The starting design is a 73-residue helical minibinder against a putative response regulator from Altererythrobacter epoxidivorans.

Target sequence: MVVDDEALVAWDLAYQLEDYGVAIEGPYHCLNSALEASASAIPDAAVLDINLQGTQVWPLAEHLYQNGCPILFISADADRERIRNDFPKARLLDKPVSPEQLAPFVQSL

Starting design: SPSSAYILNYIMKSLERELQSPYVQSILIGMPDSQIKRFAQSFSDISPEEQEEIYERLLEKKEEFRRRRRRQQ

Predicted complex (target, then binder):
């Protein structure tokens, strides 16, 4: 699952993941559409932008994390304290994200 | 079609908003033209002619941003 409200950013992430051989669910551009998709099935992994059009990804992240879904957070302005406290097994990358930075997350799946 | 034209206008406005970010501009500059075409074709709710319009507009923006970047020296 890829969630980012910027369509070009989401497409670039999906392209990089497809280049690693990862099948893409989405990309999703807002919190509500991603929540609806994950309510019926938990994805095998998620790449989440923290900020979605002025709302934050935390309700989705909490749902996915509680269900054992591996998470990669991406951010231009990271809330590192909350991620360490609430999502200690999740990974975090700063935007811009390069293909080399995605490889450890993809390999851990 | 009238419904298709509404969707195209919404997409164009959303993309123009995204492209105000220097980060998104860098993504577009680094994106091969063939990938920009595939991105435009991913908008399945609009006609192939409208997808081509998105593609052409994004190529124009990519070239515009490349010219601006050359002046940063």

All structures and effects on binding described here are computed, so they are plausible estimates and not measurements.

The binder gathers Leu15, Leu19, Val24 and Phe39 around target Leu8. Binder Glu18 hydrogen-bonds to the backbone of target Ala7 and Leu8 at the start of a helix, close to the like-charged target Glu6. From the binder's second helix, Tyr23 touches target Val9 and Pro96, and Ile27 touches target Val9 and Asp12. Binder Met31, Arg38, Phe39 and Ser42 surround target Trp11, and Arg38 also forms a salt bridge with the target's own Glu18.

## Variant 1: Gln35Asn

Gln35, in the binder's third helix, rests against target Tyr15. Compared with the starting design, Gln35Asn is predicted to give a better binder, and it is carried forward.

Asn35 still touches Tyr15, which now also meets binder Arg38 and makes a backbone hydrogen bond with binder Phe39. Binder Met31 shifts from target Trp11 to Asp12. The shorter amide may let the helix settle closer to Tyr15.

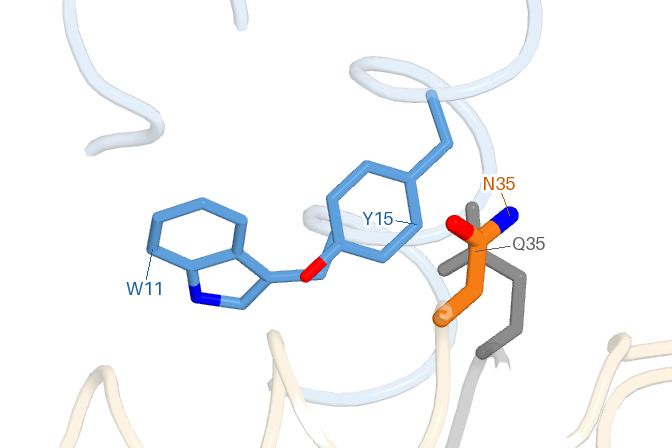
Gln35Asn beside target Trp11 and Tyr15, with the old side chain gray, the new one orange and target residues blue. Dashes in these pictures mark polar contacts in a single prediction; the text follows the consensus of the predictions, so the two can differ.

## Variant 2: Asn35Arg

Asn35Arg puts a long, positive side chain at the same contact with target Tyr15. Carrying it, the binder is predicted to be about as strong as the best design so far, so Asn35 stays.

Arg35 keeps that contact and adds a backbone hydrogen bond with Tyr15 and a salt bridge to target Asp19. Binder Met31 trades target Asp12 for Tyr15. The new bonds may only repay the cost of ordering and desolvating arginine.

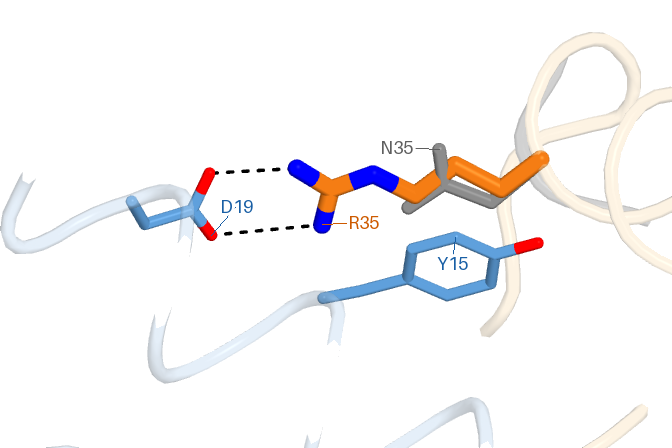
Asn35Arg with target Tyr15 and Asp19.

## Variant 3: Leu19Phe and Phe39Tyr

Binder Leu19 touches target Leu8, while Phe39 lies against target Ala7, Leu8 and Trp11. Grafting Leu19Phe and Phe39Tyr onto the best design so far loosens its modelled grip.

Tyr39 keeps the old contacts, but Phe19 only grazes Leu8. Binder Ser21 gains a hydrogen bond to target Glu6, and binder Leu58 reaches Leu8. A poorly fitting ring at 19 or a buried hydroxyl at 39 could be responsible.

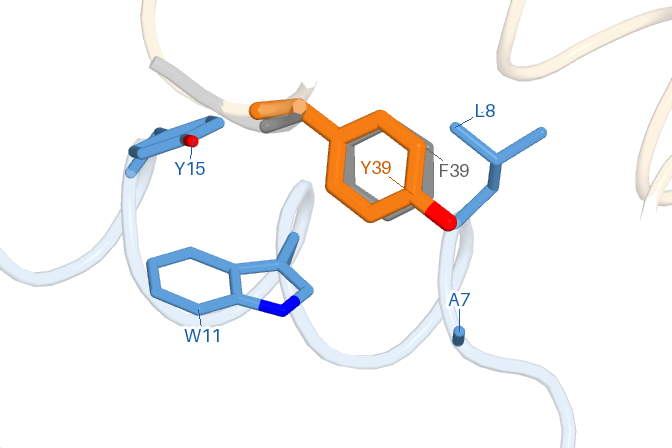
Phe39Tyr with target Ala7, Leu8, Trp11 and Tyr15.

## Variant 4: Glu18Lys and Phe39Val

Glu18Lys reverses the charge of the binder residue bonded to the backbone of target Ala7 and Leu8, and Phe39Val removes the ring covering those residues and Trp11. Put simply, the pair is expected to make the binder stick far less tightly.

No reliable bound arrangement emerges. Both the charge reversal and the lost hydrophobic bulk are plausible causes.

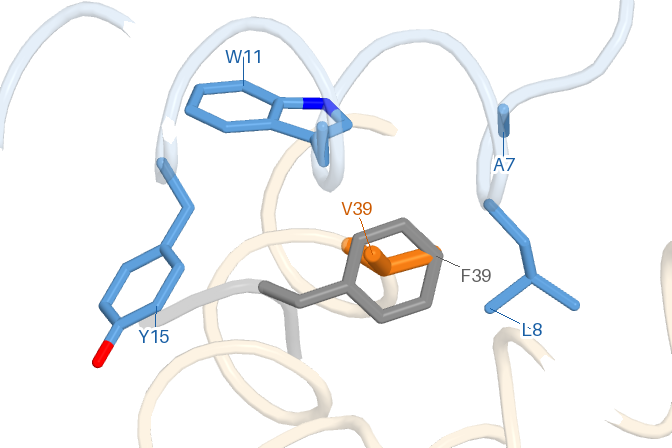
Phe39Val with target Ala7, Leu8, Trp11 and Tyr15.

## Variant 5: Ile27Val

Binder Ile27 leans on target Asp12 in the best design so far. Against that design, Ile27Val is predicted to leave binding about the same, and it is not kept.

Val27 touches target Val9 as well as Asp12, and binder Arg38 gains a backbone hydrogen bond with target Tyr15. Either branched hydrophobic side chain seems adequate here.

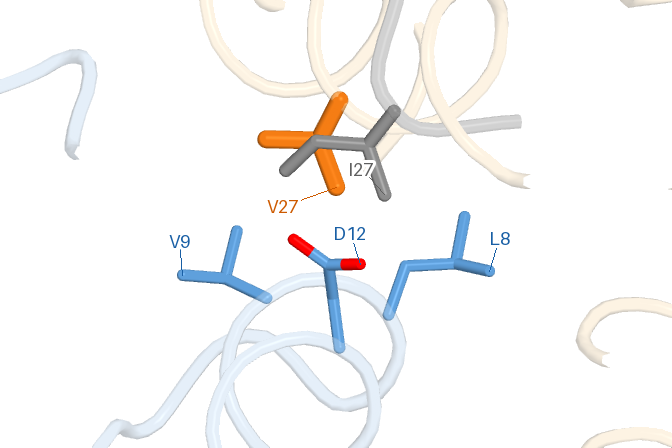
Ile27Val with target Leu8, Val9 and Asp12.

## Variant 6: Ser42Thr

Ser42, in the binder's third helix, sits against target Trp11. With Ser42Thr, predicted binding is much like that of the best design so far, so serine remains.

Thr42 makes the same contact, suggesting that the extra methyl group fits but adds little.

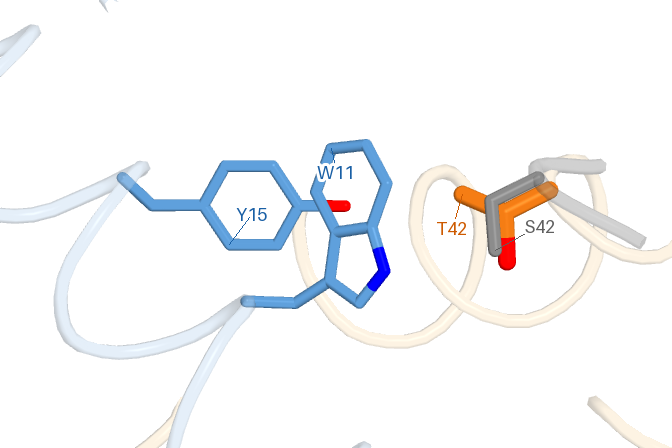
Ser42Thr with target Trp11 and Tyr15.

## Variant 7: Arg38Glu

Binder Arg38 lies along target Tyr15 and pairs with target Glu18. Introducing Arg38Glu weakens the computed hold of the best design so far.

Glu38 touches target Trp11 instead, and binder Asn35 hydrogen-bonds to that tryptophan. The salt bridge disappears, along with binder Met31's contact with target Asp12 and binder Phe39's backbone bond with Tyr15. Repulsion from target Glu18 probably displaces the third helix.

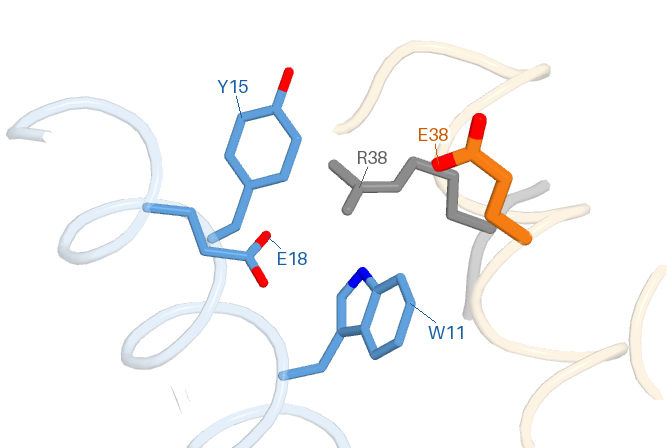
Arg38Glu with target Trp11, Tyr15 and Glu18.

## Variant 8: Met31Val

Met31, in the loop between the binder's second and third helices, touches target Asp12. Met31Val is expected to make the binder stick far less tightly than the best design so far.

The binder can no longer be placed with confidence. Short, branched valine may lack the reach and flexibility this loop position needs.

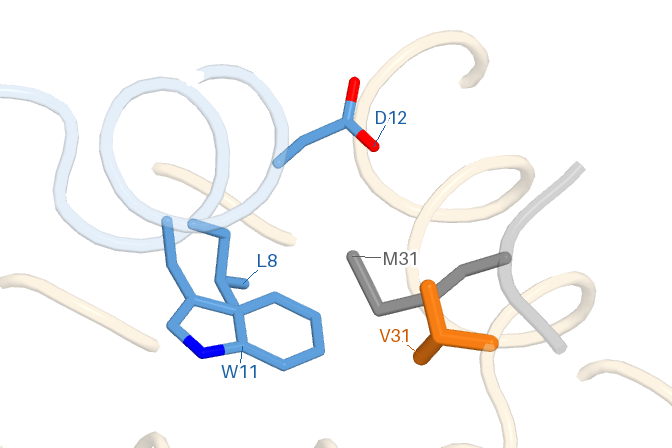
Met31Val with target Leu8, Trp11 and Asp12.

## Variant 9: Glu18Arg

Binder Glu18 touches target Glu6 and Ala7 and hydrogen-bonds to the backbone of Ala7 and Leu8. Against the best design so far, Glu18Arg is predicted to leave a far poorer binder.

There is no dependable pose to inspect. Although target Glu6 might seem to invite a positive charge, the exposed backbone amides at the start of a helix favor a negative one, which probably matters more here.

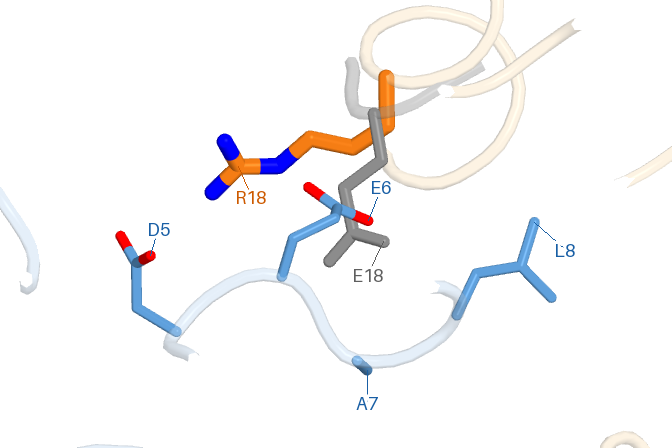
Glu18Arg with target Asp5, Glu6, Ala7 and Leu8.

## Variant 10: Tyr23Lys and Arg38His

Binder Tyr23 spans target Val9, Lys95 and Pro96, while Arg38 engages target Tyr15 and Glu18. Carrying Tyr23Lys and Arg38His, the binder is predicted to be far weaker than the best design so far.

Its placement becomes uncertain. Losing the aromatic packing, the salt bridge or both could explain this.

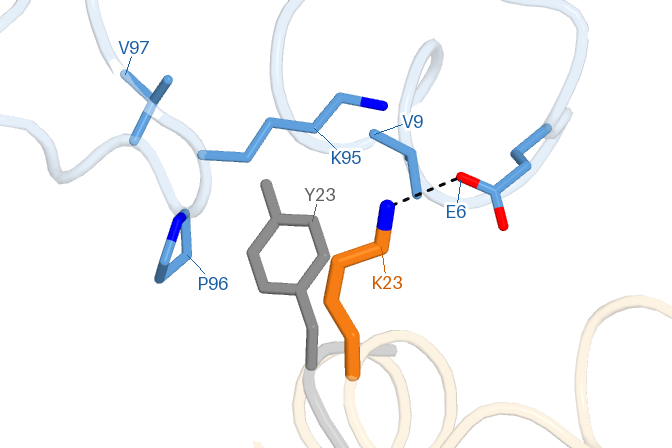
Tyr23Lys with target Glu6, Val9, Lys95 and Pro96.

## Variant 11: Leu15Val and Asn35Val

Binder Leu15 only brushes target Leu8, and Asn35 touches target Tyr15. Adding Leu15Val and Asn35Val to the best design so far loosens its predicted grip.

Both valines contact those same partners. Elsewhere, binder Tyr23 loses target Val9 and Lys95, binder Arg38 moves from Tyr15 to target Trp11, and binder Pro32 meets Tyr15. Valine is a poor helix former, so either substitution may shift the helices.

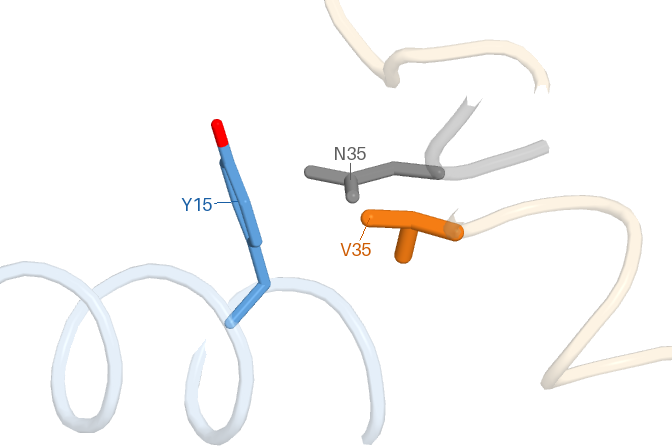
Asn35Val with target Tyr15.

## Variant 12: Phe39Trp

Phe39Trp enlarges the binder ring lodged among target Ala7, Leu8 and Trp11. In short, the binder is expected to stick far less tightly than the best design so far.

No convincing complex is predicted. The site probably lacks room for an indole, and a close fit to phenylalanine would also agree with the paired variants containing tyrosine and valine.

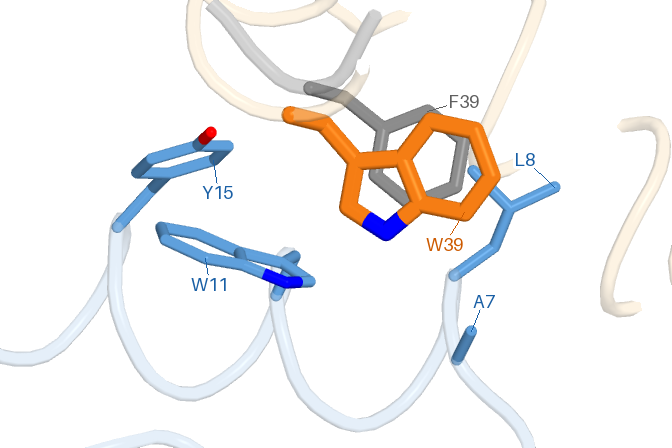
Phe39Trp with target Ala7, Leu8, Trp11 and Tyr15.

## Variant 13: Leu15Lys

Leu15, in the binder's first helix, makes only glancing contact with target Leu8. Relative to the best design so far, Leu15Lys is predicted to give a poorer binder.

Lys15 just reaches target Ala7. Binder Glu18 loses its packing against Ala7 and its bond to the Leu8 backbone, and binder Leu19 leaves Leu8. Leucine may matter mostly by holding its neighbors in place.

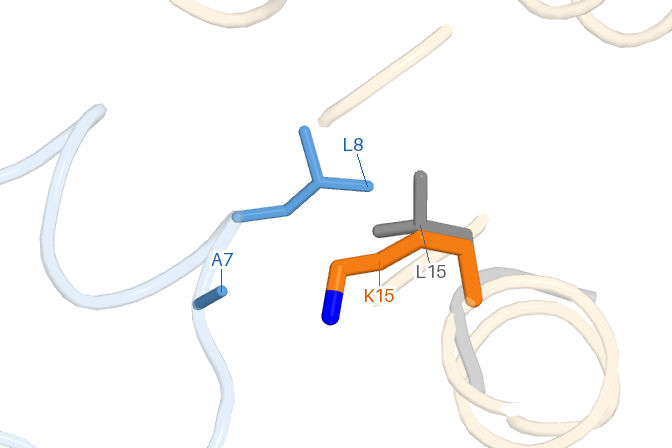
Leu15Lys with target Ala7 and Leu8.

## Variant 14: Glu18Met and Asn35Arg

Glu18Met removes the binder carboxylate at the backbone of target Ala7 and Leu8, and Asn35Arg again alters the contact with target Tyr15. With both, predicted binding is far weaker than for the best design so far.

The pose is too uncertain to interpret. Because Asn35Arg alone makes little difference, losing the acid at 18 is the likelier cause.

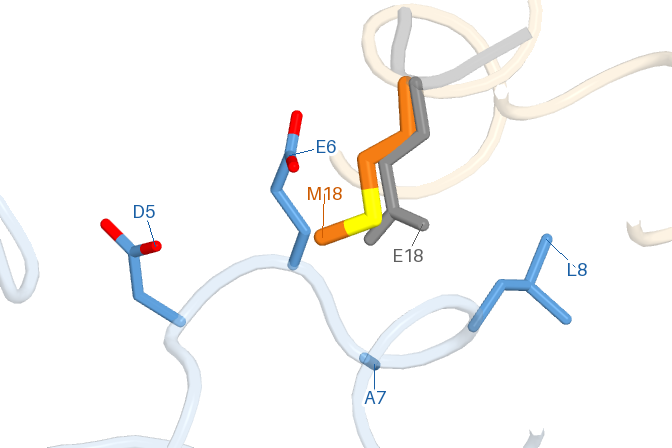
Glu18Met with target Asp5, Glu6, Ala7 and Leu8.

## Variant 15: Ser21Lys and Gly30Asn

Neither binder Ser21, in a loop, nor Gly30, in the second helix, touches the target steadily. Grafting Ser21Lys and Gly30Asn onto the best design so far greatly improves its modelled grip, and both are carried forward.

Lys21 forms a salt bridge with target Glu6. Binder Tyr23 now hydrogen-bonds to Glu6 and lies against both it and target Ala76. Lysine may offset the neighboring acids, although Asn30, still without a steady contact, could help by shaping the binder.

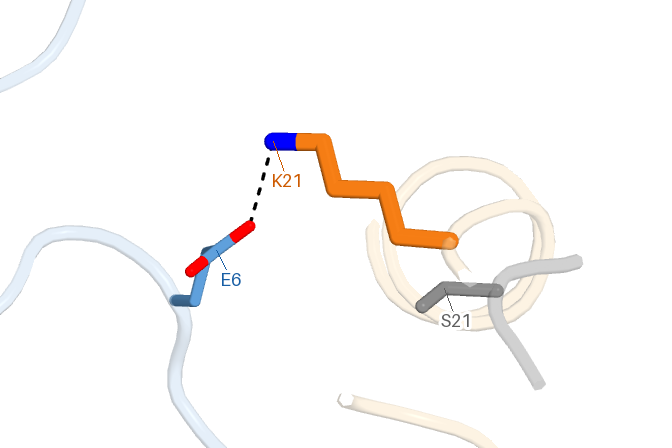
Ser21Lys with target Glu6.

## Variant 16: Glu18Asp and Ser26Thr

Binder Glu18 still bonds to the backbone of target Ala7 and Leu8, and Ser26 skims target Pro96. Together, Glu18Asp and Ser26Thr are expected to make the binder stick more tightly than the best design so far, and both are kept.

Asp18 sits against target Glu6 despite their like charges and lacks the backbone bonds, so those appear dispensable here. Thr26 settles on Pro96, while binder Leu28 and Met31 reach Leu8 as Leu19 leaves it. Better packing with the negative charge retained may explain the gain, but neither substitution is isolated.

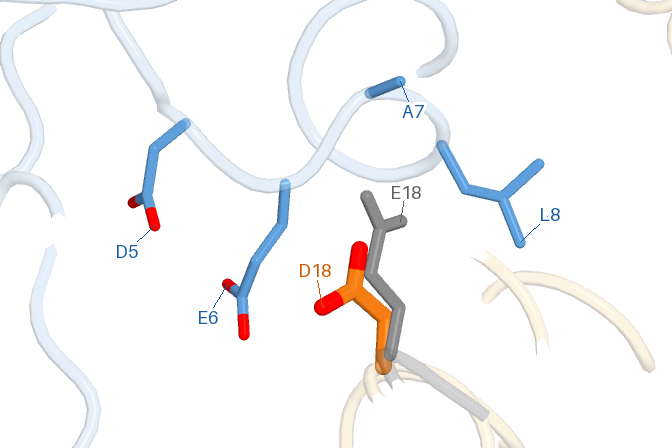
Glu18Asp with target Asp5, Glu6, Ala7 and Leu8.

## Variant 17: Asp18Glu and Tyr23His

Binder Asp18 touches target Glu6, while Tyr23 hydrogen-bonds to Glu6 and also contacts target Val9, Ala76, Lys95 and Pro96. Against the best design so far, Asp18Glu with Tyr23His is predicted to leave a far poorer binder.

Binder Glu18 regains a bond to the backbone of target Ala7, and binder Leu28 loses target Leu8. His23 keeps the hydrogen bond but packs against only Lys95 and Pro96. The smaller ring probably covers too little, though the reversion may contribute.

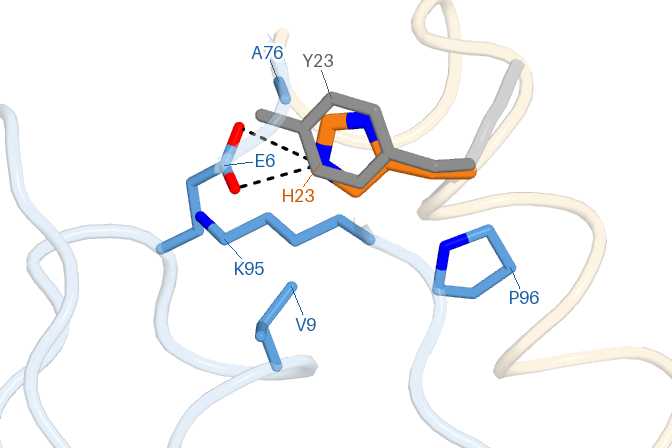
Tyr23His with target Glu6, Val9, Ala76, Lys95 and Pro96.

## Variant 18: Tyr23Glu

Tyr23Glu replaces the binder ring stretching from target Glu6 to Pro96 with an acid. Carrying it, the binder is predicted to be weaker than the best design so far.

Glu23 retains target Lys95 and Pro96 but loses Glu6, Val9 and Ala76, while binder Lys21 adds packing against Glu6. This suggests that tyrosine's broad ring is valuable for bridging the target's helix and loops.

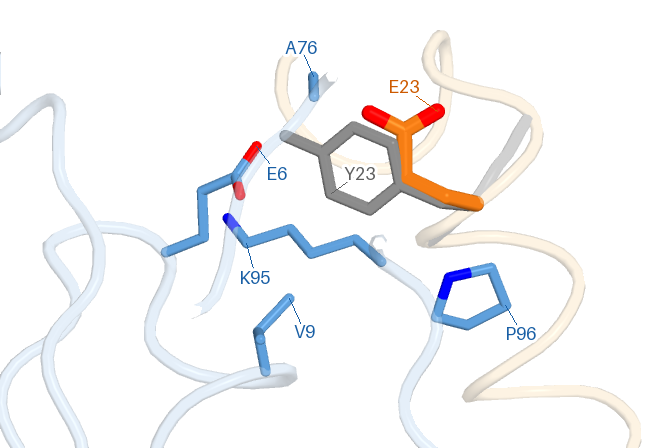
Tyr23Glu with target Glu6, Val9, Ala76, Lys95 and Pro96.

## Variant 19: Met31Lys

Binder Met31 now lies against target Leu8 and Asp12. Putting Met31Lys into the best design so far greatly loosens its computed grip.

Lys31 forms a salt bridge with Asp12 but gives up Leu8. Binder Asn35 gains a hydrogen bond to target Trp11, yet Arg38 loses its packing on target Tyr15 and its salt bridge, and Phe39 loses its backbone bond with Tyr15. The new ion pair apparently cannot make up for lost hydrophobic contact and a disturbed third helix.

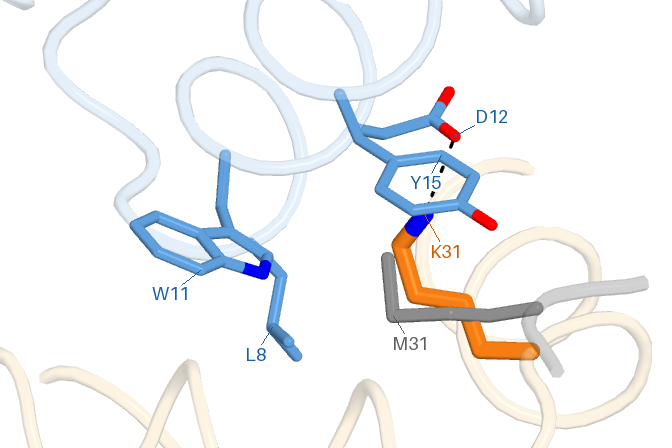
Met31Lys with target Leu8, Trp11, Asp12 and Tyr15.

## The final design and what the target wants

The best design overall is variant 16, carrying Glu18Asp, Ser21Lys, Ser26Thr, Gly30Asn and Gln35Asn. It has a confidently modelled interface and is predicted to bind far better than the starting design.

Final design: SPSSAYILNYIMKSLERDLQKPYVQTILINMPDSNIKRFAQSFSDISPEEQEEIYERLLEKKEEFRRRRRRQQ

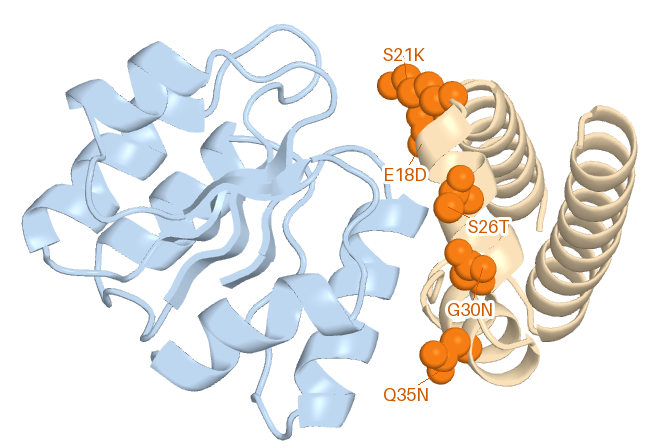
The final complex, with the target pale blue, the binder pale orange and side chains that differ from the start as orange spheres.

The predictions favor a closely fitted hydrophobic center around target Leu8, with phenylalanine at binder position 39 and methionine at 31, supported by Leu15, Leu28 and isoleucine or valine at 27. Near target Glu6, they favor an acid at binder position 18 and a tyrosine at 23 that reaches across to target Pro96. Binder Lys21 with Asn30, and Asp18 with Thr26, are supported only as pairs. On the other flank, they favor binder Arg38 pairing with target Glu18, asparagine or arginine at 35 against target Tyr15, and serine or threonine at 42 against target Trp11.

The predictions argue against removing or reversing the binder's charge at 18, reversing it at 38, resizing Phe39, replacing Tyr23, shortening Met31, or placing lysine at 15 or 31. A new salt bridge appears worthwhile only where the surrounding packing survives.